Nanobody variants against a SecB-like protein from Saprospira grandis

The target is the preprotein translocase subunit SecB-like protein of Saprospira grandis: MKLKLSKTIAPEFYLKHVPKATELVEAKLNLGFKQIYPSEQARRFDIQFHLNLLVPEGYELQVVYTAIFSTEEDIDEQFKTSDFPRVNAPAIAYPFLRAFVGQLSLNAGYKALLLPSINFTEFKQ

The starting nanobody, numbered sequentially along the chain rather than by an antibody scheme: EVQLVESGGGLVQAGDSLRLSCTASGRTSSRSSMAWFRQAPGKEREFVSVIFRSFGSTDYADSVRGRFSISADSAKNTVYLQMNSLKPEDTAVYYCAVPGPNSISNTADEEYFDHWGQGTQVTVSS

The two are predicted to dock like this:
């Protein structure tokens, strides 16, 4: 099965001043991800990230980030339990989220945030 | 530190409704996700529902989709689980959970969540 990343979109995000965050020694990173299989789209699935960062420069960053994938064949239950949506797709999508966060923080007048490397083979579904 | 208190459980008849509440204290942000899990006697704890409070998106286990509804009152730092059309197989202890400050995982996985309430019993008789 071949995957094509068709689009990335950040449908919602905000950056908000949080003075108490300056008490942190290091940033706090919370990142959830999930697969979405739209019911009317046999060859589409999405990886959606929910990112919450609390950063020592005194701010909070929240991002919903969606990576839209297409497949060459219809998605079945065997595909859904495979490593393609569980590991490969998140791994392909995550660098785009990293770049978005780096650009957003920099454009907001802060040091560019550098999200850590993540090994998606370490998670269970 | 985060403390979670569930309430609203009880004994009801099949077909009835219940509304569970979970209130978080000690949190600095009302925008993190909150989830419900449940554990039936002799079974593993399973995902029920999650709400991402910052933007209001929700997800449900297939077994409850269309019958259960999760919502939030951010001002009270409280999340609700409205359970309609209850079945005997919904009998379980229901737990609320929140992710830790450095949680990275799939949002339906227990490993995403670091803090858990004590649980509230829901019993559905036939």
């Amino acid at each position: 099965m071949k995957l094509k990343l068709s689009k990335t979109i950040a449908p919602e995000f905000y950056l908000k001043h949080v003075p108490k965050a300056t008490e942190l020694v290091e940033a706090k990173l919370n990142l959830g991800f999930k697969q979405i299989y739209p019911s009317e789209q046999a060859r589409r699935f999405d990886i959606q990230f929910h990112l919450n960062l609390l950063v020592p420069e005194g701010y909070e960053l929240q991002v919903v980030y969606t990576a839209i994938f297409s497949t060459e064949e219809d998605i079945d239950e065997q595909f859904k339990t495979s490593d393609f949506p569980r590991v490969n797709a998140p791994a392909i999508a995550y660098p785009f989220l990293r770049a978005f966060v780096g650009q957003l923080s920099l454009n907001a007048g802060y040091k560019a945030l550098l999200l850590p490397s993540i090994n998606f083979t370490e998670f269970k579904q | 530190e985060v403390q979670l208190v569930e309430s609203g459980g009880g004994l009801v008849q099949a077909g009835d409704s219940l509304r569970l509440s979970c209130t978080a204290s000690g949190r600095t942000s009302s925008r993190s996700s909150m989830a419900w899990f449940r554990q039936a006697p002799g079974k593993e704890r399973e995902f029920v529902s999650v709400i991402f409070r910052s933007f209001g998106s929700t997800d449900y286990a297939d077994s409850v989709r269309g019958r259960f509804s999760i919502s939030a009152d951010s001002a009270k730092n409280t999340v609700y689980l409205q359970m309609n059309s209850l079945k005997p197989e919904d009998t379980a202890v229901y737990y609320c959970a929140v992710p830790g400050p450095n949680s990275i995982s799939n949002t339906a996985d227990e490993e995403y969540f670091d803090h858990w309430g004590q649980g509230t019993q829901v019993t559905v008789s036939s």

All structures and outcomes described here are computed, and none comes from an experiment.

The first mutant, N102L+N106Y, is predicted to bind far more weakly than the parent, here the starting design. Both swaps lie in the binder's CDR3. In the parent, Asn102 rests against target Lys28 and hydrogen-bonds to the backbone of Leu29, while Asn106 lies on target Phe33 and hydrogen-bonds to Gln35. Leucine has no polar group to offer and tyrosine is much bulkier than asparagine, so either could be responsible. The mutant has no reliable docked position to tell them apart, and the parent stays.

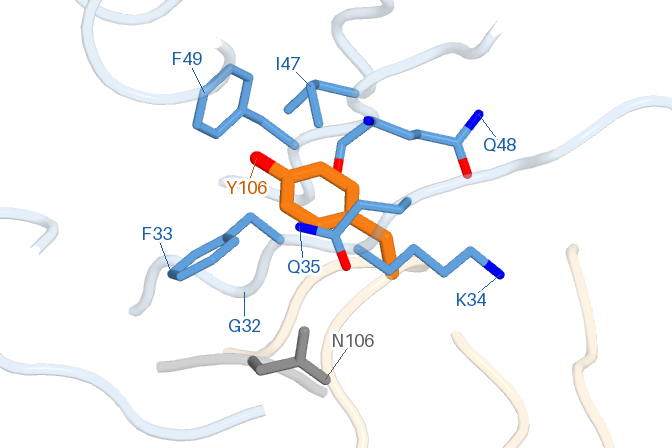
N106Y laid onto the parent's pose near target Phe33, Lys34 and Gln35, with the old side chain in gray, the new one in orange and target residues in blue. Only one of the repeated predictions is pictured each time, with dashes for its possible hydrogen bonds; the description keeps to bonds found in a majority of the models.

With S103P, predicted binding is much weaker. Ser103 of CDR3 uses its main chain to hydrogen-bond with target Asn30 and the backbone of Leu31, pairing with the target much as one β-strand pairs with another. Proline lacks the amide hydrogen and restricts the shape of the chain, which probably spoils this pairing. No dependable complex emerges, and the swap is dropped.

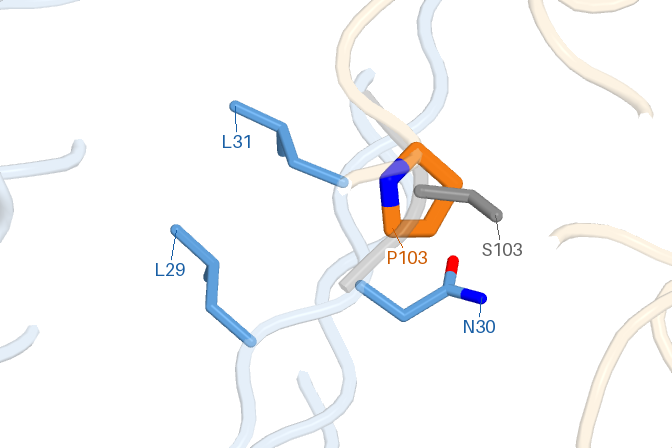
S103P beside target Leu29, Asn30 and Leu31.

S105R is predicted to bind more weakly than the parent. Like the serine it replaces, Arg105 in CDR3 pairs with the backbone of target Leu31 and Phe33 and touches Phe123. Elsewhere, binder Pro101 loses contact with target Lys28, and binder Asp59 comes to rest on Lys34. The arginine gains no salt bridge, so a long, charged side chain may simply be awkward to house against this hydrophobic patch. Serine stays.

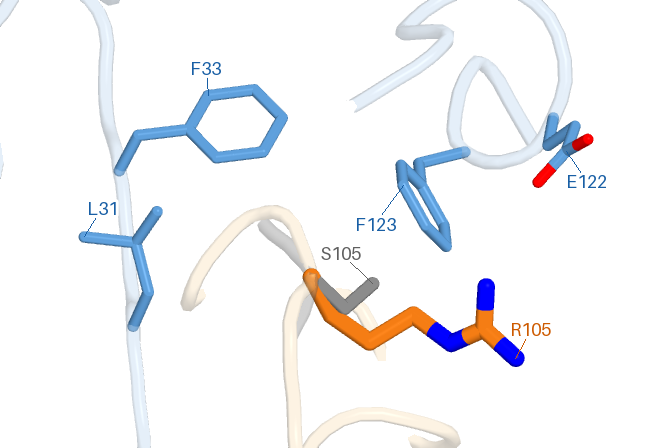
S105R with target Leu31, Phe33, Glu122 and Phe123.

The CDR2 swap S54D gives a mutant expected to bind far more weakly. Ser54 hydrogen-bonds to target Gln62 in the parent. In the mutant that bond is gone, the nanobody docks differently, and Asp54 ends up near the like-charged target Glu122. Since that neighbor belongs to the new pose, it does not explain why the old one is abandoned. Possibly a carboxylate is a poor substitute for a small neutral hydroxyl at the original site. The parent is kept.

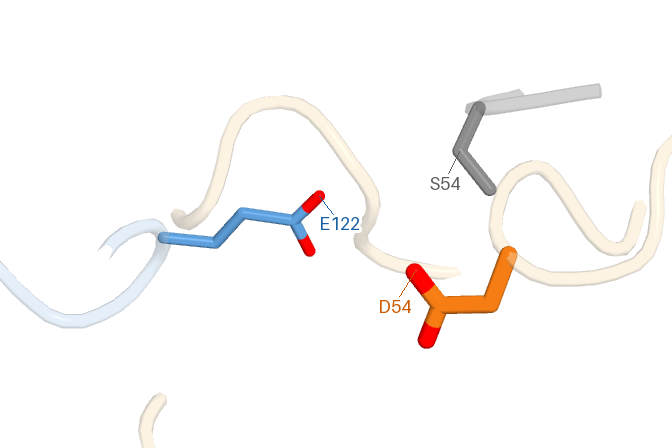
S54D near target Glu122, with the parent binder laid onto the mutant's pose.

For I104G, the prediction is much weaker binding. Ile104 in CDR3 nestles among target Leu29, Leu31, Ile118 and Phe123, a cluster of hydrophobic side chains well suited to a branched aliphatic partner. Glycine removes that packing and makes the loop more flexible. The mutant finds no convincing pose, which suggests that the isoleucine anchors the loop, and it is retained.

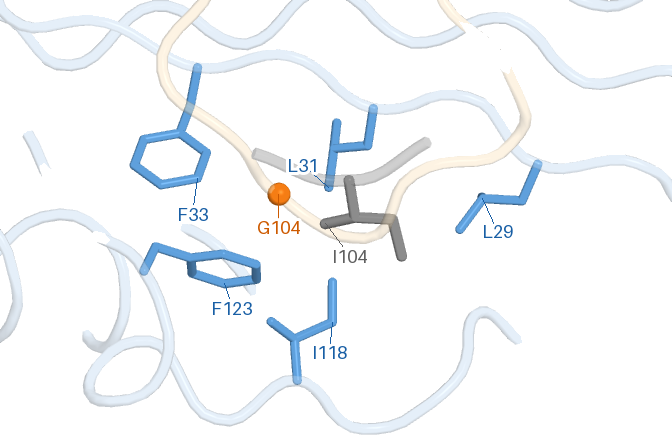
I104G laid onto the parent's pose among target Leu29, Leu31, Phe33, Ile118 and Phe123.

S33A is predicted to bind more tightly. Neither serine nor alanine at this CDR1 position keeps a steady contact with the target. The one gain is elsewhere, where binder Asp59 settles against target Lys34, but that also happens in S105R, so the contacts do not account for the result. Removing the hydroxyl may help the binder's own loops pack together. This mutant becomes the parent.

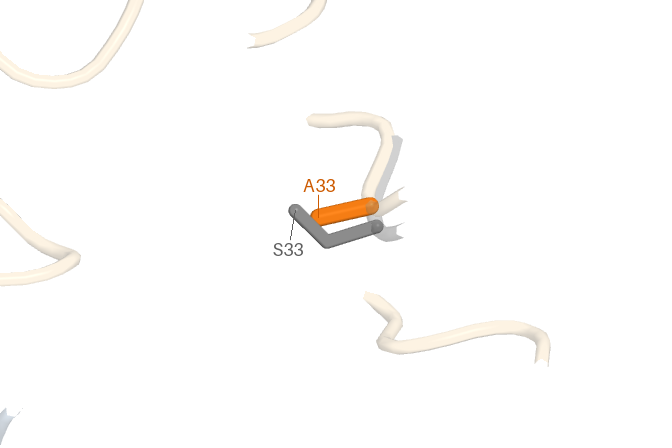
S33A, with no target residue near enough to be drawn.

F52L is predicted to bind far more weakly than this new parent. Phe52 in CDR2 lies against target His50, where a flat aromatic ring can offer a broad contact to the imidazole. Leucine is still hydrophobic but is smaller and not planar, and the mutant cannot be placed on the target with confidence. The size or shape of the ring seems to matter, and phenylalanine stays.

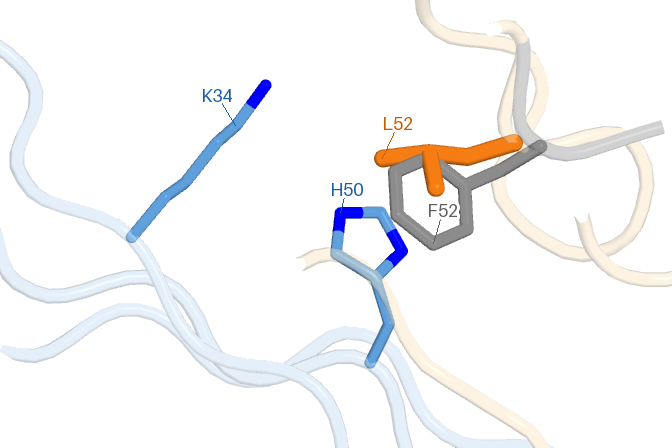
F52L laid onto the parent's pose next to target Lys34 and His50.

Predicted binding also falls steeply with G100H+T107K, both in CDR3. In the parent, the backbone of Gly100 hydrogen-bonds to target Asn30, while Thr107 covers target Gly32 and Phe33 and pairs with the Phe33 main chain. The mutant adopts a different pose, in which His100 has no lasting contact and Lys107 lies by target Lys28 and Leu29, hydrogen-bonding to Asn52. Larger side chains may not fit the original arrangement, though the blame cannot be assigned to either swap. Neither is carried forward.

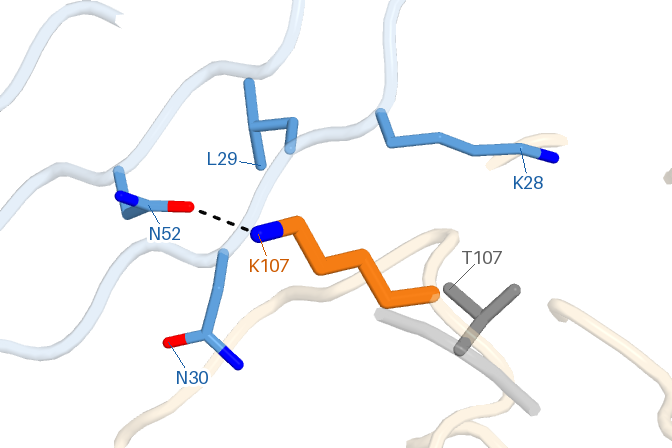
T107K with target Lys28, Leu29, Asn30 and Asn52, the parent binder laid onto the mutant's pose.

P101R+S103A is expected to bind more weakly. The parent's Pro101 sits against target Lys28 and pairs with the backbone of Leu29, whereas Arg101 gives up these contacts and puts a positive charge near that lysine. The CDR3 pairing rearranges: Ala103 keeps the backbone bond to target Leu31 but trades Asn30 for Leu29, and binder Asn102 also pairs with Leu29. Binder Tyr112 loses its hold on target Asn30. Charge repulsion and the loss of proline's rigidity are plausible causes, but the alanine may contribute too. The parent is unchanged.

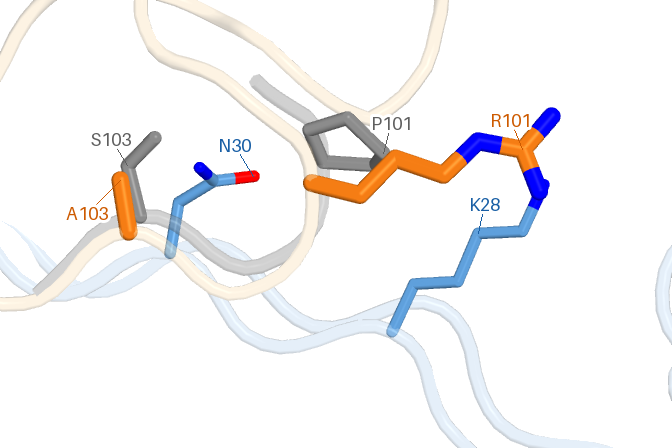
P101R+S103A near target Lys28 and Asn30.

R31E leaves predicted binding about the same. In the starting design, Arg31 of CDR1 forms a salt bridge with target Glu60 and a hydrogen bond to Tyr14, but in the current parent it only grazes Tyr14 and Gln62. Glu31 likewise just brushes target Asn52, Glu60 and Gln62. That the charge can be reversed with so little effect suggests a peripheral position. Arginine remains.

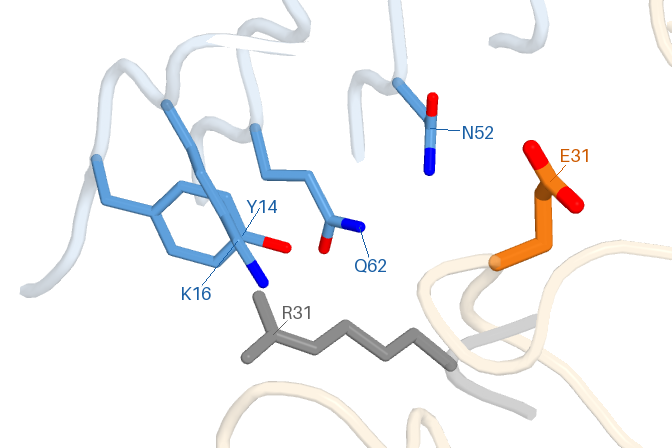
R31E with target Tyr14, Lys16, Asn52 and Gln62.

The mutant S105G is predicted to bind more tightly. Gly105 keeps the backbone pairing with target Leu31 and Phe33 while giving up the serine's contact with Phe123. Binder Asp109 gains a salt bridge to target Arg86, although binder Thr107 no longer rests on Phe33, nor Tyr112 on Asn30. Together with S105R, this suggests that the position contributes through its main chain, and that having no side chain lets CDR3 settle more comfortably. The mutant takes over as parent, carrying S33A+S105G.

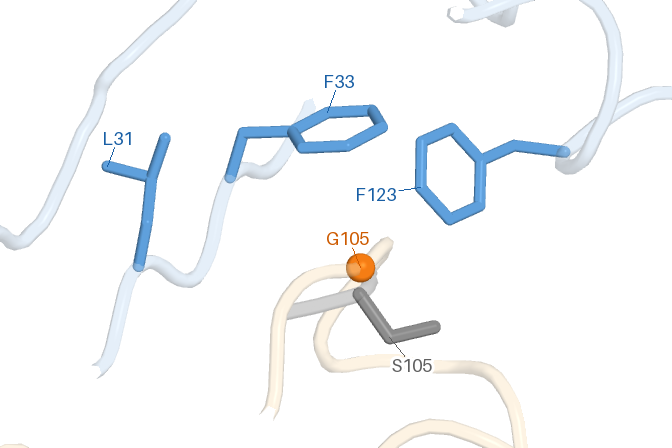
S105G beside target Leu31, Phe33 and Phe123.

N106Q+A108S tightens predicted binding further. Gln106 does what the asparagine did, lying on target Phe33 and hydrogen-bonding to Gln35, and position 108 makes no steady contact as either alanine or serine. Binder Thr107 regains its packing against Phe33. The longer amide might reach Gln35 with less strain, or the serine might influence the loop's shape, but the contacts change little and neither swap is tested alone. Both pass into the parent.

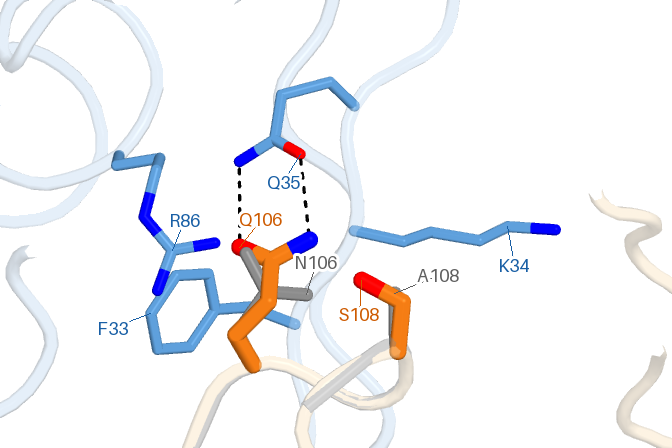
N106Q+A108S with target Phe33, Lys34, Gln35 and Arg86.

G105S, which restores the original serine, is predicted to bind more weakly. The backbone pairing with target Leu31 and Phe33 holds, the serine touches Phe123 again, and binder Tyr112 returns to packing on Asn30. However, binder Gln106 loses its hydrogen bond to target Gln35, and Phe52 loses contact with Lys34. Even a small side chain here appears to nudge other residues out of place. Glycine is now favored over serine in two different backgrounds, and it stays.

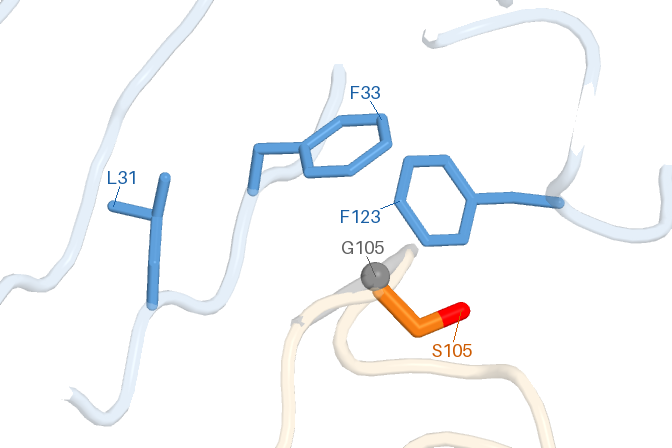
G105S next to target Leu31, Phe33 and Phe123.

For S57L+T107K, much weaker binding is predicted. Ser57 in CDR2 hydrogen-bonds to target Lys34, which leucine cannot do, and Leu57 lies against target Val64 instead. Lys107 keeps the main-chain pairing with target Phe33 but loses the threonine's additional hydrogen bond to that backbone, and it now reaches Lys34. Binder Phe52 and Thr58 both let go of Lys34, and Pro101 loses its backbone bond to target Asn30. New contacts, including a salt bridge from binder Asp59 to Lys34, do not make up the difference. Disruption around this lysine is a likely cause, to which either swap could contribute, and both are discarded.

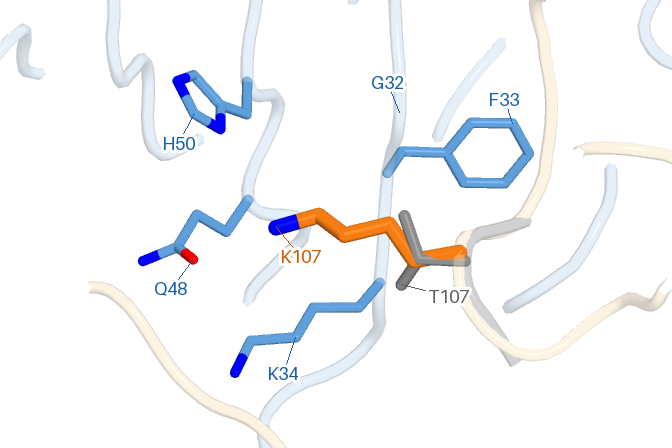
T107K with target Gly32, Phe33, Lys34, Gln48 and His50.

G100T+G105Y is expected to bind far more weakly than the parent. Thr100 only skims target Asn30, without the glycine's backbone hydrogen bond. Tyr105 keeps the pairing with target Leu31 and Phe33 and adds packing on Leu31 and Gly32. Binder Pro101, however, loses its contacts with target Lys28, Leu29 and Asn30, while binder Asn102 and Ser103 pick up backbone bonds to Asn30 and Leu29, respectively. Replacing the glycines seems to push this part of CDR3 out of register. That fits the other swaps at these positions, although this pair cannot be separated, and the parent stands.

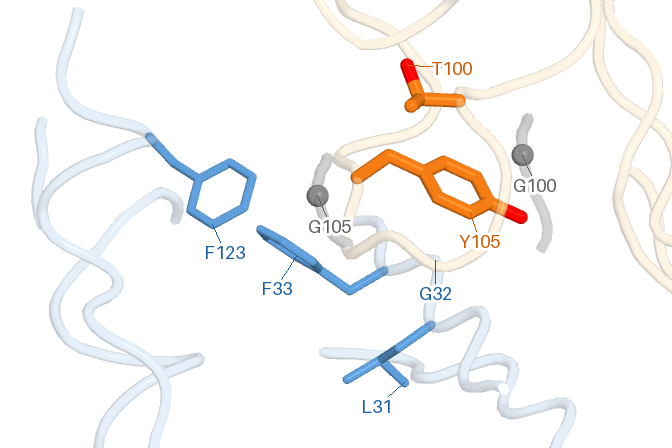
G100T+G105Y with target Leu31, Gly32, Phe33 and Phe123.

The best design overall is S33A+S105G+N106Q+A108S, which has a confidently modelled interface and is predicted to bind far more tightly than the starting nanobody: EVQLVESGGGLVQAGDSLRLSCTASGRTSSRSAMAWFRQAPGKEREFVSVIFRSFGSTDYADSVRGRFSISADSAKNTVYLQMNSLKPEDTAVYYCAVPGPNSIGQTSDEEYFDHWGQGTQVTVSS

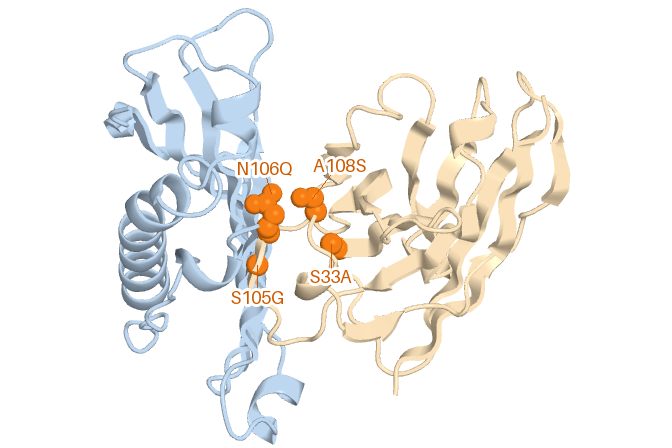
The whole final complex, with the target in pale blue, the binder in pale orange and the side chains that differ from the start as orange spheres.

Against this target, the predictions favor a CDR3 that pairs its backbone with the strand from target Leu29 to Phe33. That loop does best with a hydrophobic anchor, Ile104, in the Leu29, Leu31, Ile118 and Phe123 cluster, with glycine at 105, and with no proline at 103. Gly100, Pro101, Asn102 and Thr107 are worth keeping, though they are only ever replaced in pairs of swaps. An amide at 106 reaches target Gln35, with Gln106 favored in combination with Ser108, and binder Asp109 pairs with target Arg86.

In CDR2, the models favor aromatic Phe52 against target His50, a small neutral hydroxyl at 54 for Gln62, and polar contacts from Ser57 and Thr58 to Lys34. Binder Phe55 covers target Glu12, Phe13, Tyr14, Gln62 and Val64, but is never varied. In CDR1, alanine is preferred to serine at 33, and position 31 accepts either charge. The changes to avoid are added bulk along the paired stretch of CDR3, loss of Ile104 or the Phe52 ring, an acid at 54, and probably positive charges near target Lys28 or Lys34.